User: The target is a DUF3617 domain-containing protein from Betaproteobacteria.

Target sequence: MRRLLLLLTPVLAATAHASPVPAEAPIRMAGLWLMNTTPVGAAAQTSSFHICIGAPARDDVLAHPGSAVQNCREERWSKDEHYTYYQASCEAKGGNAGVEARFAGDFKYNFQGEVTMTIASQAGAAEVTRMEIDGRRLAPCRGGLPEGRFLIKGQDGVGNLNLGEPIRQPAR

Starting minibinder: MKLYKITFDIEMNSKGGKEYLRIKTPYIVELSEKNAKELKEELIEAVEEFIEDVKKNPEKMERLTMSFFTKVQKLIQKYLKKN

Co-folded model of the target and the binder:
């Protein structure tokens, strides 16, 4: 009677090589985009803005997905069948920051993403923050301002801040 | 305690292929009158810093906008905790 023990092949090496492959930073198609940002956490509110992207250029947000960081090093973009990934080591106020992001979508009509920042402090404990980002292209850009000009509109005071009073009183 | 609507109406244009930026989303908060006044003062400073930063680095306008929202939300949370 031959007792042949089936060798459990070490499959771990094969799975290690099934990781995402290198990619380039995604670039949004030109047009008018509605952008939403939502911190992950209790009582978080979504912040929204429109932005008109007029010409193909390096996308400053998608090239560096982390907010409140600068001087990013070891930047890596990669992708698999479902997602585009970003990793970097950056500088933030108070120390080094690890930035990780994951995006889905075509960047032509829409995308969704999640950005995680891990900020190490001199006090020892790491601070982890997470933000959801999404964008939708609504229309072509129209009637833009002349290049290099800033138009700041406002109401009362710093122009754009209204607390405790309606912008327009209801008719009675 | 009153219910406050915080509205930003900022339009900017910059070099780098962006024609304008418009911030529209209001924040809805419930605060005492004292905390609303203090929050307003800090928000004015945050807006002034944001505008200055965009003027100095217009190519970073969108990134600076996202950082500005992060600062605004932190300020709001600070005053909600004080209620």
């Amino acid at each position: 009677m031959r007792r042949l023990l089936l060798l459990l092949t070490p499959v771990l090496a094969a799975t290690a090589h099934a990781s995402p492959v290198p990619a380039e930073a995604p670039i949004r198609m030109a047009g008018l985009w509605l952008m939403n940002t939502t911190p992950v956490g209790a009582a978080a509110q979504t912040s929204s803005f429109h932005i008109c992207i007029g010409a193909p250029a390096r996308d400053d947000v998608l090239a560096h997905p982390g907010s409140a960081v600068q001087n990013c090093r070891e930047e890596r973009w990669s992708k698999d069948e479902h997602y585009t990934y970003y990793q970097a080591s950056c500088e933030a106020k108070g120390g080094n920051a690890g930035v990780e992001a994951r995006f889905a979508g075509d960047f032509k009509y829409n995308f969704q993403g999640e950005v995680t920042m891990t900020i190490a402090s001199q006090a020892g404990a790491a601070e982890v923050t997470r933000m959801e980002i999404d964008g939708r292209r609504l229309a072509p850009c129209r009637g833009g301002l002349p290049e290099g000009r800033f138009l700041i509109k406002g109401q009362d005071g710093v122009g754009n801040l209204n607390l405790g009073e309606p912008i327009r009183q209801p008719a009675r | 305690m009153k219910l406050y609507k915080i509205t930003f109406d900022i339009e900017m244009n910059s070099k780098g292929g962006k024609e304008y930026l418009r911030i529209k989303t209001p924040y809805i908060v419930e605060l005492s009158e004292k905390n609303a006044k203090e929050l307003k003062e800090e928000l004015i400073e945050a807006v002034e810093e944001f505008i200055e930063d965009v003027k100095k680095n217009p190519e970073k306008m969108e990134r600076l906008t996202m950082s500005f929202f992060t600062k605004v939300q932190k300020l709001i949370q600070k005053y909600l905790k004080k209620n």

Expert: All structures and outcomes here are computed predictions, with no lab measurement behind them.

User: The first step swaps the binder's glutamate 19 to aspartate and threonine 25 to proline. Is that predicted to improve on the start?

Expert: No, it is predicted to be worse, so the start remains the running best. Binder Glu19 pairs backbones with target Cys52, while Thr25, in the second strand, rests on target Ser47 and hydrogen-bonds to Ser48's backbone. The variant has no reliable placement. Proline lacks a backbone NH and may disrupt the strand.

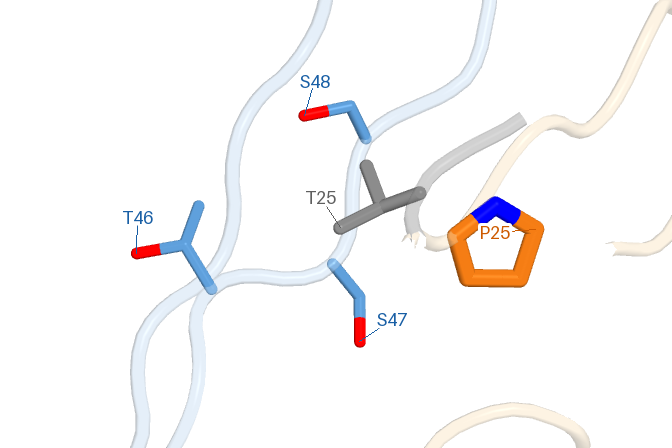
Threonine 25 to proline beside target Ser47 and Ser48, with old side chains gray, new ones orange and target residues blue. Dashes in these pictures mark polar contacts in a single prediction; the text goes by what most predictions agree on, which may be fewer bonds.

User: Is tyrosine 27 to tryptophan, with arginine 63 to lysine, an improvement or a regression?

Expert: A large predicted regression. Binder Tyr27 lies against target Gln45 and hydrogen-bonds to Ser47, and Arg63, in the second helix, leans on target His64. No convincing complex forms after the swaps. Tryptophan lacks tyrosine's hydroxyl and lysine offers fewer hydrogen bonds, so either could be responsible.

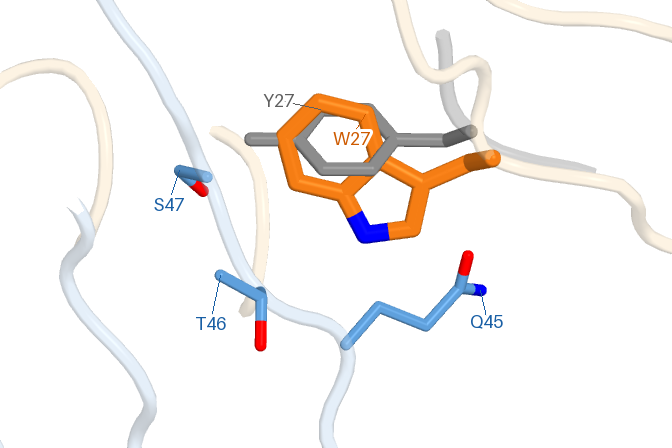
Tyrosine 27 to tryptophan, overlaid on the earlier pose, near target Gln45 and Ser47.

User: What is the expected effect of isoleucine 28 to aspartate and proline 58 to tyrosine?

Expert: Much weaker predicted binding. The backbone of binder Ile28 hydrogen-bonds to target Gln45, and Pro58 sits against target Phe150. The variant's position is uncertain. Aspartate is poor at forming strands, and removing proline may loosen the loop between the binder's helices.

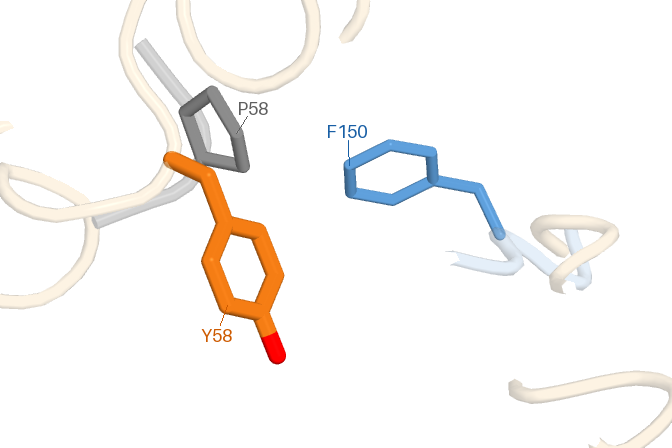
Proline 58 to tyrosine, overlaid on the earlier pose, beside target Phe150.

User: Does lysine 5 to serine, with proline 26 to threonine, improve on the running best?

Expert: Yes, it is a large predicted improvement and becomes the running best. Both strand positions only graze the target before and after, so their contacts don't explain it. Elsewhere, binder Ile51 gains target Phe150, while the loop at 17 to 19 loses contacts. Threonine may make a more regular strand than proline, though neither swap is tried alone.

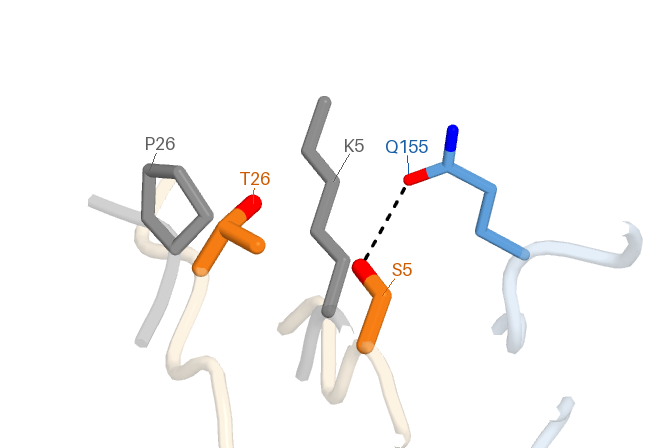
Lysine 5 to serine and proline 26 to threonine, with target Gln155.

User: Is arginine 63 to lysine, with methionine 66 to leucine, a gain or a loss?

Expert: A large predicted loss. In the running best, binder Arg63 forms a salt bridge with target Asp60 and hydrogen-bonds to the backbones of Asp60, His64 and Gly66. Lysine keeps none of this. Binder Met66 contacts target Thr37, Phe49 and Val61, whereas leucine retains only Phe49. The binder also shifts, and both losses plausibly contribute.

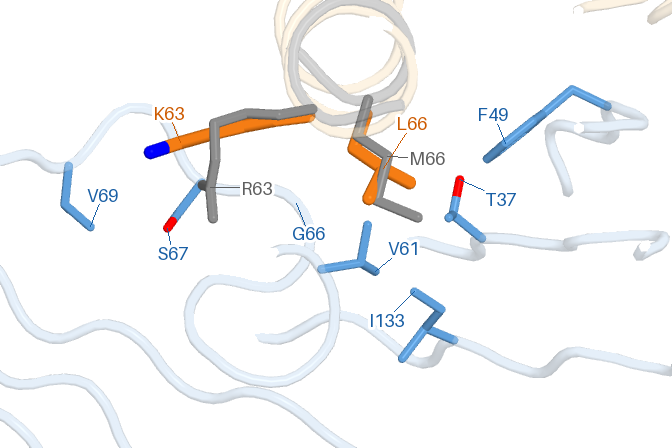
Methionine 66 to leucine and arginine 63 to lysine, near target Thr37, Phe49, Val61 and Gly66.

User: What should I expect from tyrosine 20 to glutamate and glutamate 62 to glutamine?

Expert: Binding is expected to fall sharply. Binder Tyr20 covers target Leu32 and Leu145 and pairs backbones with Cys52. Binder Glu62 forms a salt bridge with target Arg28 while lying against Phe49, Ile51 and Val61. The variant finds no dependable fit, perhaps because it puts a charge on a greasy patch and removes the one that pairs with Arg28.

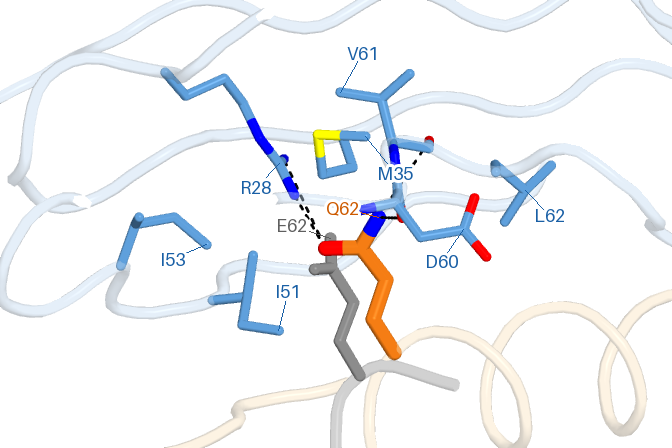
Glutamate 62 to glutamine, near target Arg28, Ile51 and Val61.

User: Is isoleucine 23 to tryptophan, with isoleucine 51 to valine, predicted to beat the running best?

Expert: No, it is predicted to be far worse. Binder Ile23 only brushes the target, whereas tryptophan settles on target Phe49, and Val51 keeps isoleucine's contact with target Phe150. However, binder Tyr20 loses target Leu32, and Thr25 loses Ser47 and Ser48. The bulky ring may push its own strand out of place.

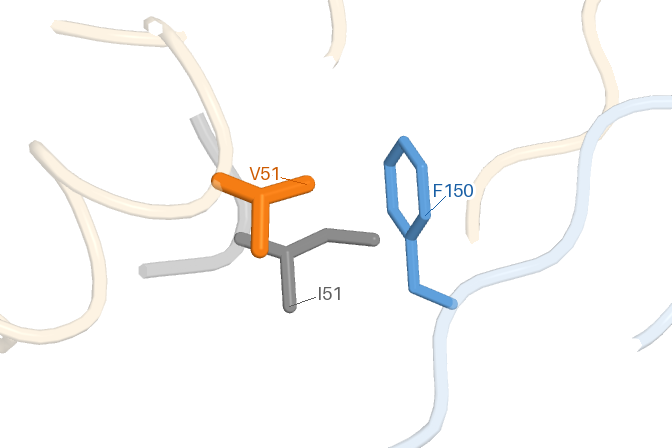
The binder's isoleucine 51 to valine, beside target Phe150.

User: Is arginine 22 to glutamate, with phenylalanine 69 to lysine, an improvement or a regression?

Expert: A severe predicted regression. Binder Arg22 pairs backbones with target His50, and Phe69, on the second helix, covers target Ser47 and Phe49. No trustworthy arrangement emerges for the variant. Glutamate could in principle keep a backbone bond, so replacing the aromatic ring with a charge seems the likelier problem.

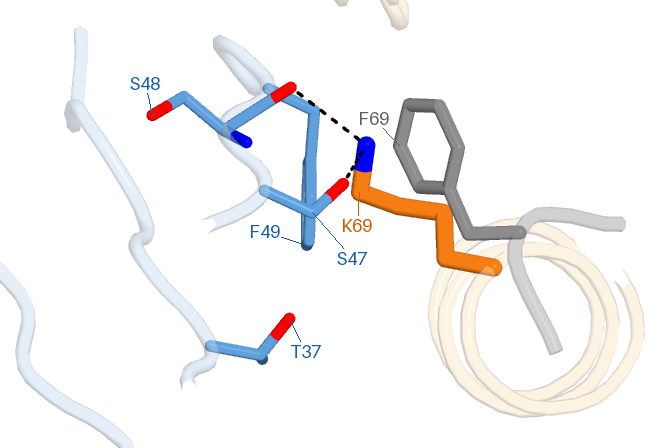
Phenylalanine 69 to lysine, near target Ser47, Ser48 and Phe49.

User: What is the expected effect of isoleucine 44 to valine and glutamate 62 to aspartate?

Expert: It is expected to diminish binding greatly, leaving the binder without a clear placement. Binder Ile44, in the first helix, just skims target Leu163 and Gly164. Aspartate 62 keeps the charge but is a carbon shorter, so it may struggle to reach target Arg28 and cover the neighboring hydrophobic residues.

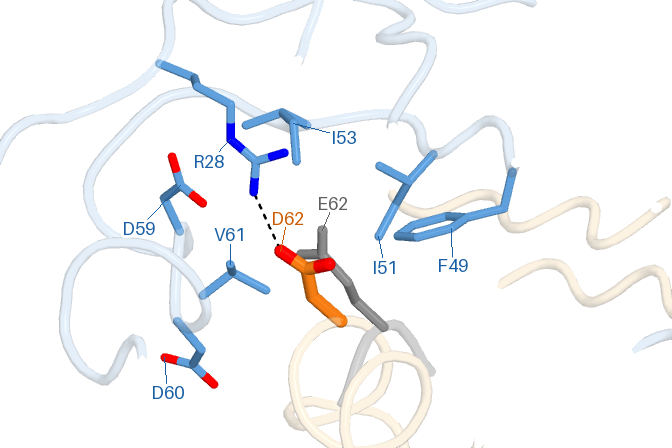
Glutamate 62 to aspartate, near target Arg28, Phe49, Ile51 and Val61.

User: Would threonine 25 to proline, with isoleucine 44 to methionine, be an improvement?

Expert: No, the prediction is far worse, with no settled complex. Binder Ile44 has little target contact to lose, while Thr25 holds target Ser47 and Ser48. Both variants with proline 25 fare poorly, which suggests this strand needs to stay regular.

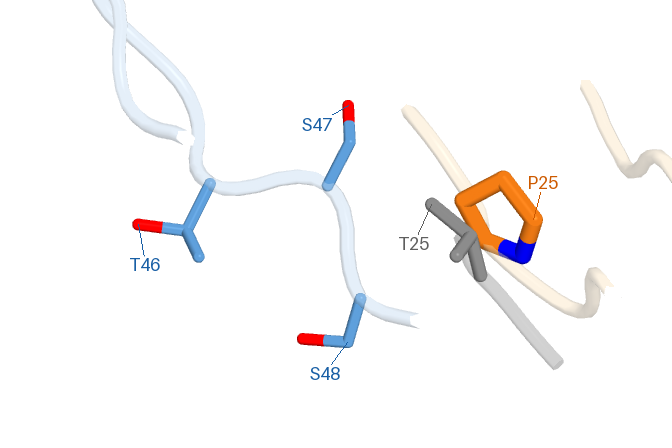
Threonine 25 to proline, beside target Thr46, Ser47 and Ser48.

User: Is glutamate 62 to aspartate, with arginine 63 to lysine, better or worse for binding?

Expert: Much worse in the prediction, and the variant cannot be placed reliably. Both charges are preserved, but the binder's salt bridges to target Arg28 and Asp60 probably depend on reach and shape too. Arginine's branched tip can also donate hydrogen bonds to several backbone oxygens, an arrangement lysine matches poorly.

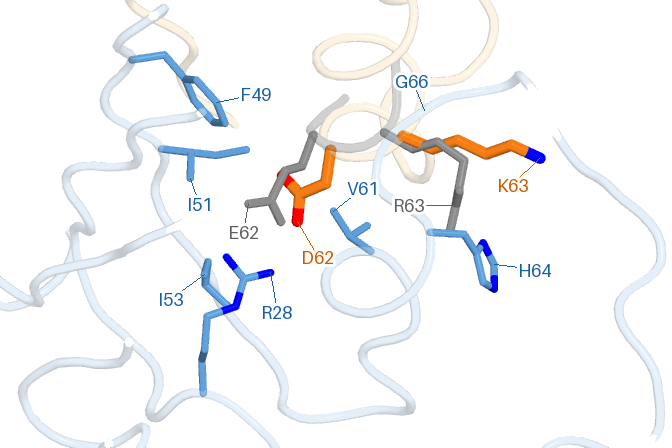
Glutamate 62 to aspartate and arginine 63 to lysine, overlaid on the earlier pose, near target Arg28, Val61 and His64.

User: What should lysine 24 to arginine and phenylalanine 69 to tyrosine do?

Expert: They are expected to diminish binding. Binder position 24 only grazes target Ser48 either way. Tyr69 keeps target Ser47 and Phe49 and adds packing and a hydrogen bond at Ser48. Elsewhere the binder gains target Ile152 and Gly164 but loses contacts with Leu145, Pro146 and Phe150. These mixed changes don't clearly explain the decline.

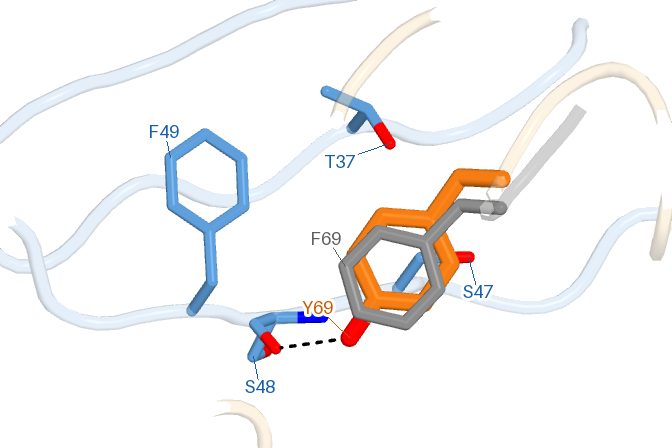
Phenylalanine 69 to tyrosine, near target Ser47, Ser48 and Phe49.

User: Is isoleucine 28 to valine, with methionine 66 to lysine, predicted to be an improvement?

Expert: No, it is a large predicted setback with no credible docking. Binder Ile28 bonds to target Gln45 through its backbone, which valine could also do. Met66 lies against target Thr37, Phe49 and Val61, so burying lysine's charge there is the more plausible cause.

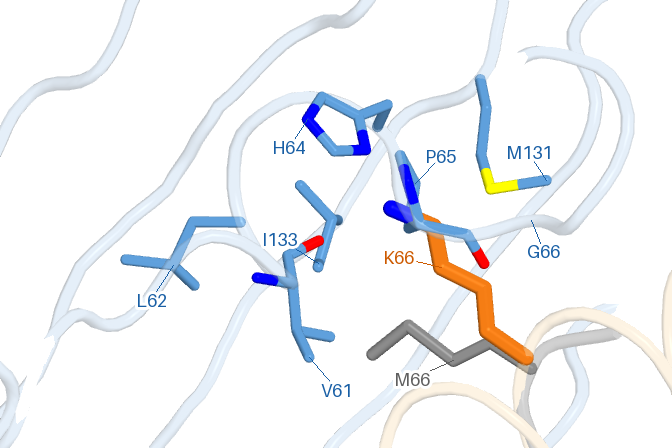
Methionine 66 to lysine, overlaid on the earlier pose, near target Val61, Met131 and Ile133.

User: Is leucine 3 to valine, with glutamate 11 to glutamine, an improvement or a regression?

Expert: A predicted improvement, and the new running best. Binder Leu3 hardly reaches target Gly159, and valine makes no lasting contact. Position 11, in the first strand, gives up a salt bridge with target Arg149. As the binder shifts, Gln11 instead meets target Leu145 and Asn160 and pairs backbones with Leu161. A neutral side chain may fit more easily here, though the valine could contribute.

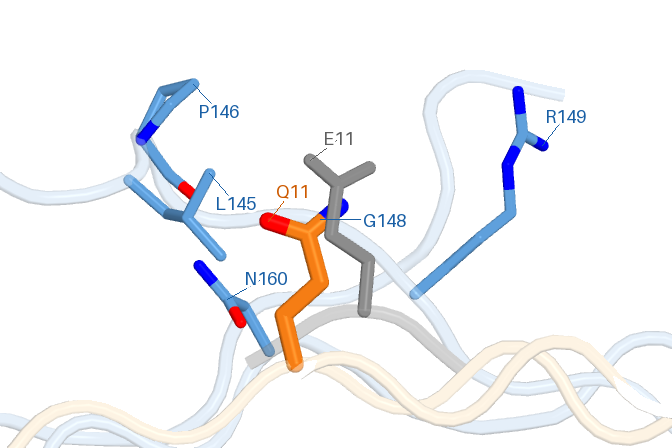
Glutamate 11 to glutamine, near target Leu145, Arg149 and Asn160.

User: What is the expected effect of aspartate 9 to alanine and leucine 43 to asparagine?

Expert: A steep drop in predicted binding, with no well-defined complex. Binder Asp9 pairs backbones with target Phe150, and Leu43 only lightly touches target Ile152. Those contacts explain little. Asparagine may destabilize the binder's first helix, where leucine is a more natural fit.

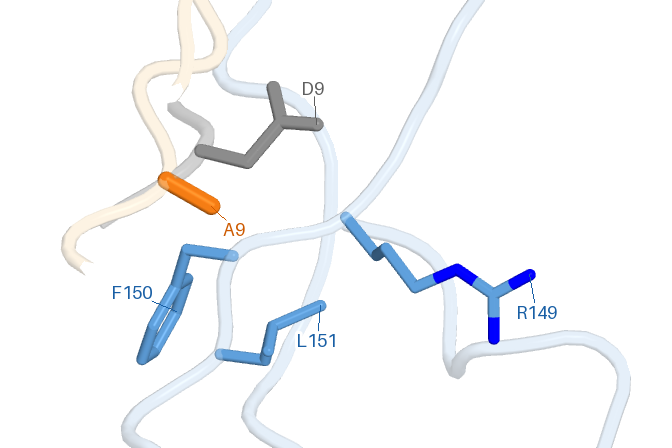
Aspartate 9 to alanine, overlaid on the earlier pose, near target Arg149, Phe150 and Leu151.

User: Does methionine 12 to asparagine, with asparagine 13 to glutamine, improve on the running best?

Expert: No, it is predicted to be worse. Binder Met12 rests on target Leu161, whereas asparagine meets Phe150 in a shifted pose. Gln13 keeps the hold on target Leu145 and adds Gly144. Despite gains along the first helix, binder Gln11 and Tyr20 lose target Leu145, and Leu21 loses target Ile51. That lost hydrophobic packing may outweigh the additions.

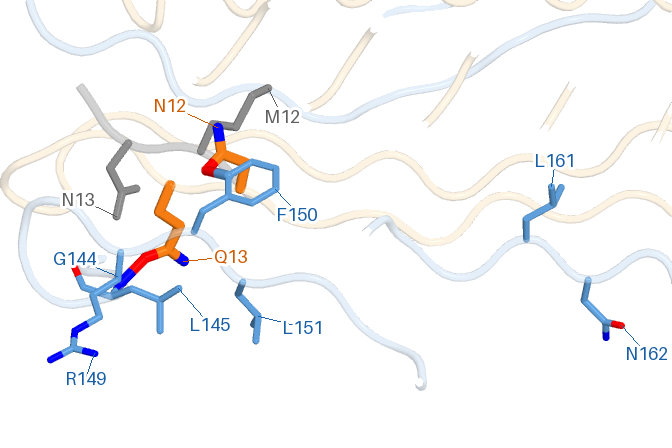
Methionine 12 to asparagine and asparagine 13 to glutamine, near target Leu145, Phe150 and Leu161.

User: Is tyrosine 20 to tryptophan, with leucine 21 to glutamine, a gain or a loss?

Expert: A large predicted loss, with no convincing fit. Binder Tyr20 covers target Leu32, Cys52 and Leu145, and Leu21 lies on target Phe49 and Ile51. Tryptophan adds bulk at one site and glutamine adds polarity at the other, and this step cannot separate them.

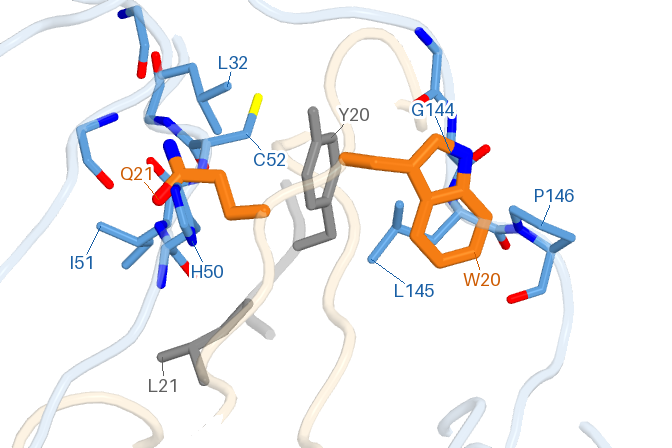
Tyrosine 20 to tryptophan and leucine 21 to glutamine, overlaid on the earlier pose, near target Leu32, Ile51, Cys52 and Leu145.

User: What should I expect from tyrosine 20 to tryptophan with methionine 66 to isoleucine?

Expert: It is expected to enhance binding, and it becomes the running best. Binder Trp20 keeps tyrosine's contacts and adds target His50. Ile66 retains target Thr37, Phe49 and Val61, which leucine did not fully manage, and trades Ile133 for Met131 as the binder shifts. Neither swap earns sole credit, but tryptophan's fit here points to glutamine 21 as the previous step's problem.

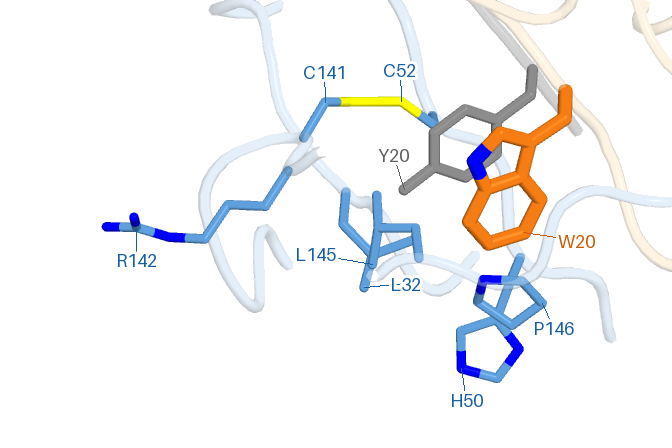
Tyrosine 20 to tryptophan, near target Leu32, His50, Cys52 and Leu145.

User: Which design is best overall?

Expert: That last variant, which is predicted to be far better than the start and has a confidently modelled interface. It carries Val3, Ser5, Gln11, Trp20, Thr26 and Ile66.

Final sequence: MKVYSITFDIQMNSKGGKEWLRIKTTYIVELSEKNAKELKEELIEAVEEFIEDVKKNPEKMERLTISFFTKVQKLIQKYLKKN

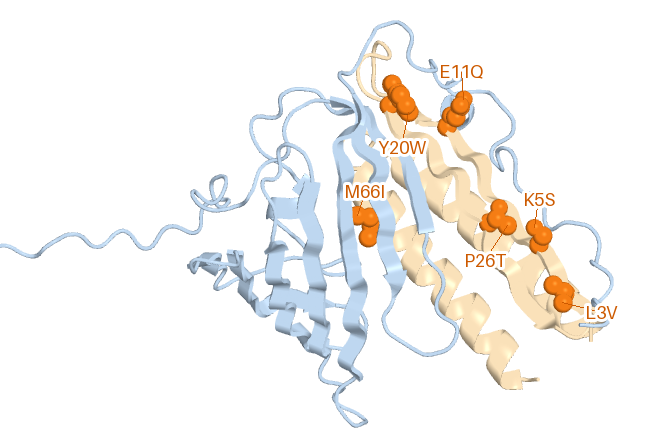
The final complex, with the target pale blue, the binder pale orange and side chains that differ from the start as orange spheres.

User: What does this target want from a binder?

Expert: The predictions favor a regular second strand, with binder positions 20 and 22 pairing backbones with target Cys52 and His50, and Thr25 and Tyr27 meeting target Ser47. They favor a large aromatic at 20 over target Leu32 and Leu145. Target Phe49 is the hydrophobic center, best covered by binder Leu21, Phe69 and a well-fitting nonpolar residue at 66, such as isoleucine.

Beside that patch, the favored designs keep Glu62 for target Arg28 and Arg63 for the target's backbone around His64. Neutral Gln11 and hydrophobic Met12 suit the edge near target residues 145 to 152.

The predictions disfavor proline in the second strand, tryptophan at 23, charges at 20, 66 or 69, a polar residue at 21, and even conservative swaps at 62 or 63. Because every step pairs two swaps, these individual preferences remain inferences.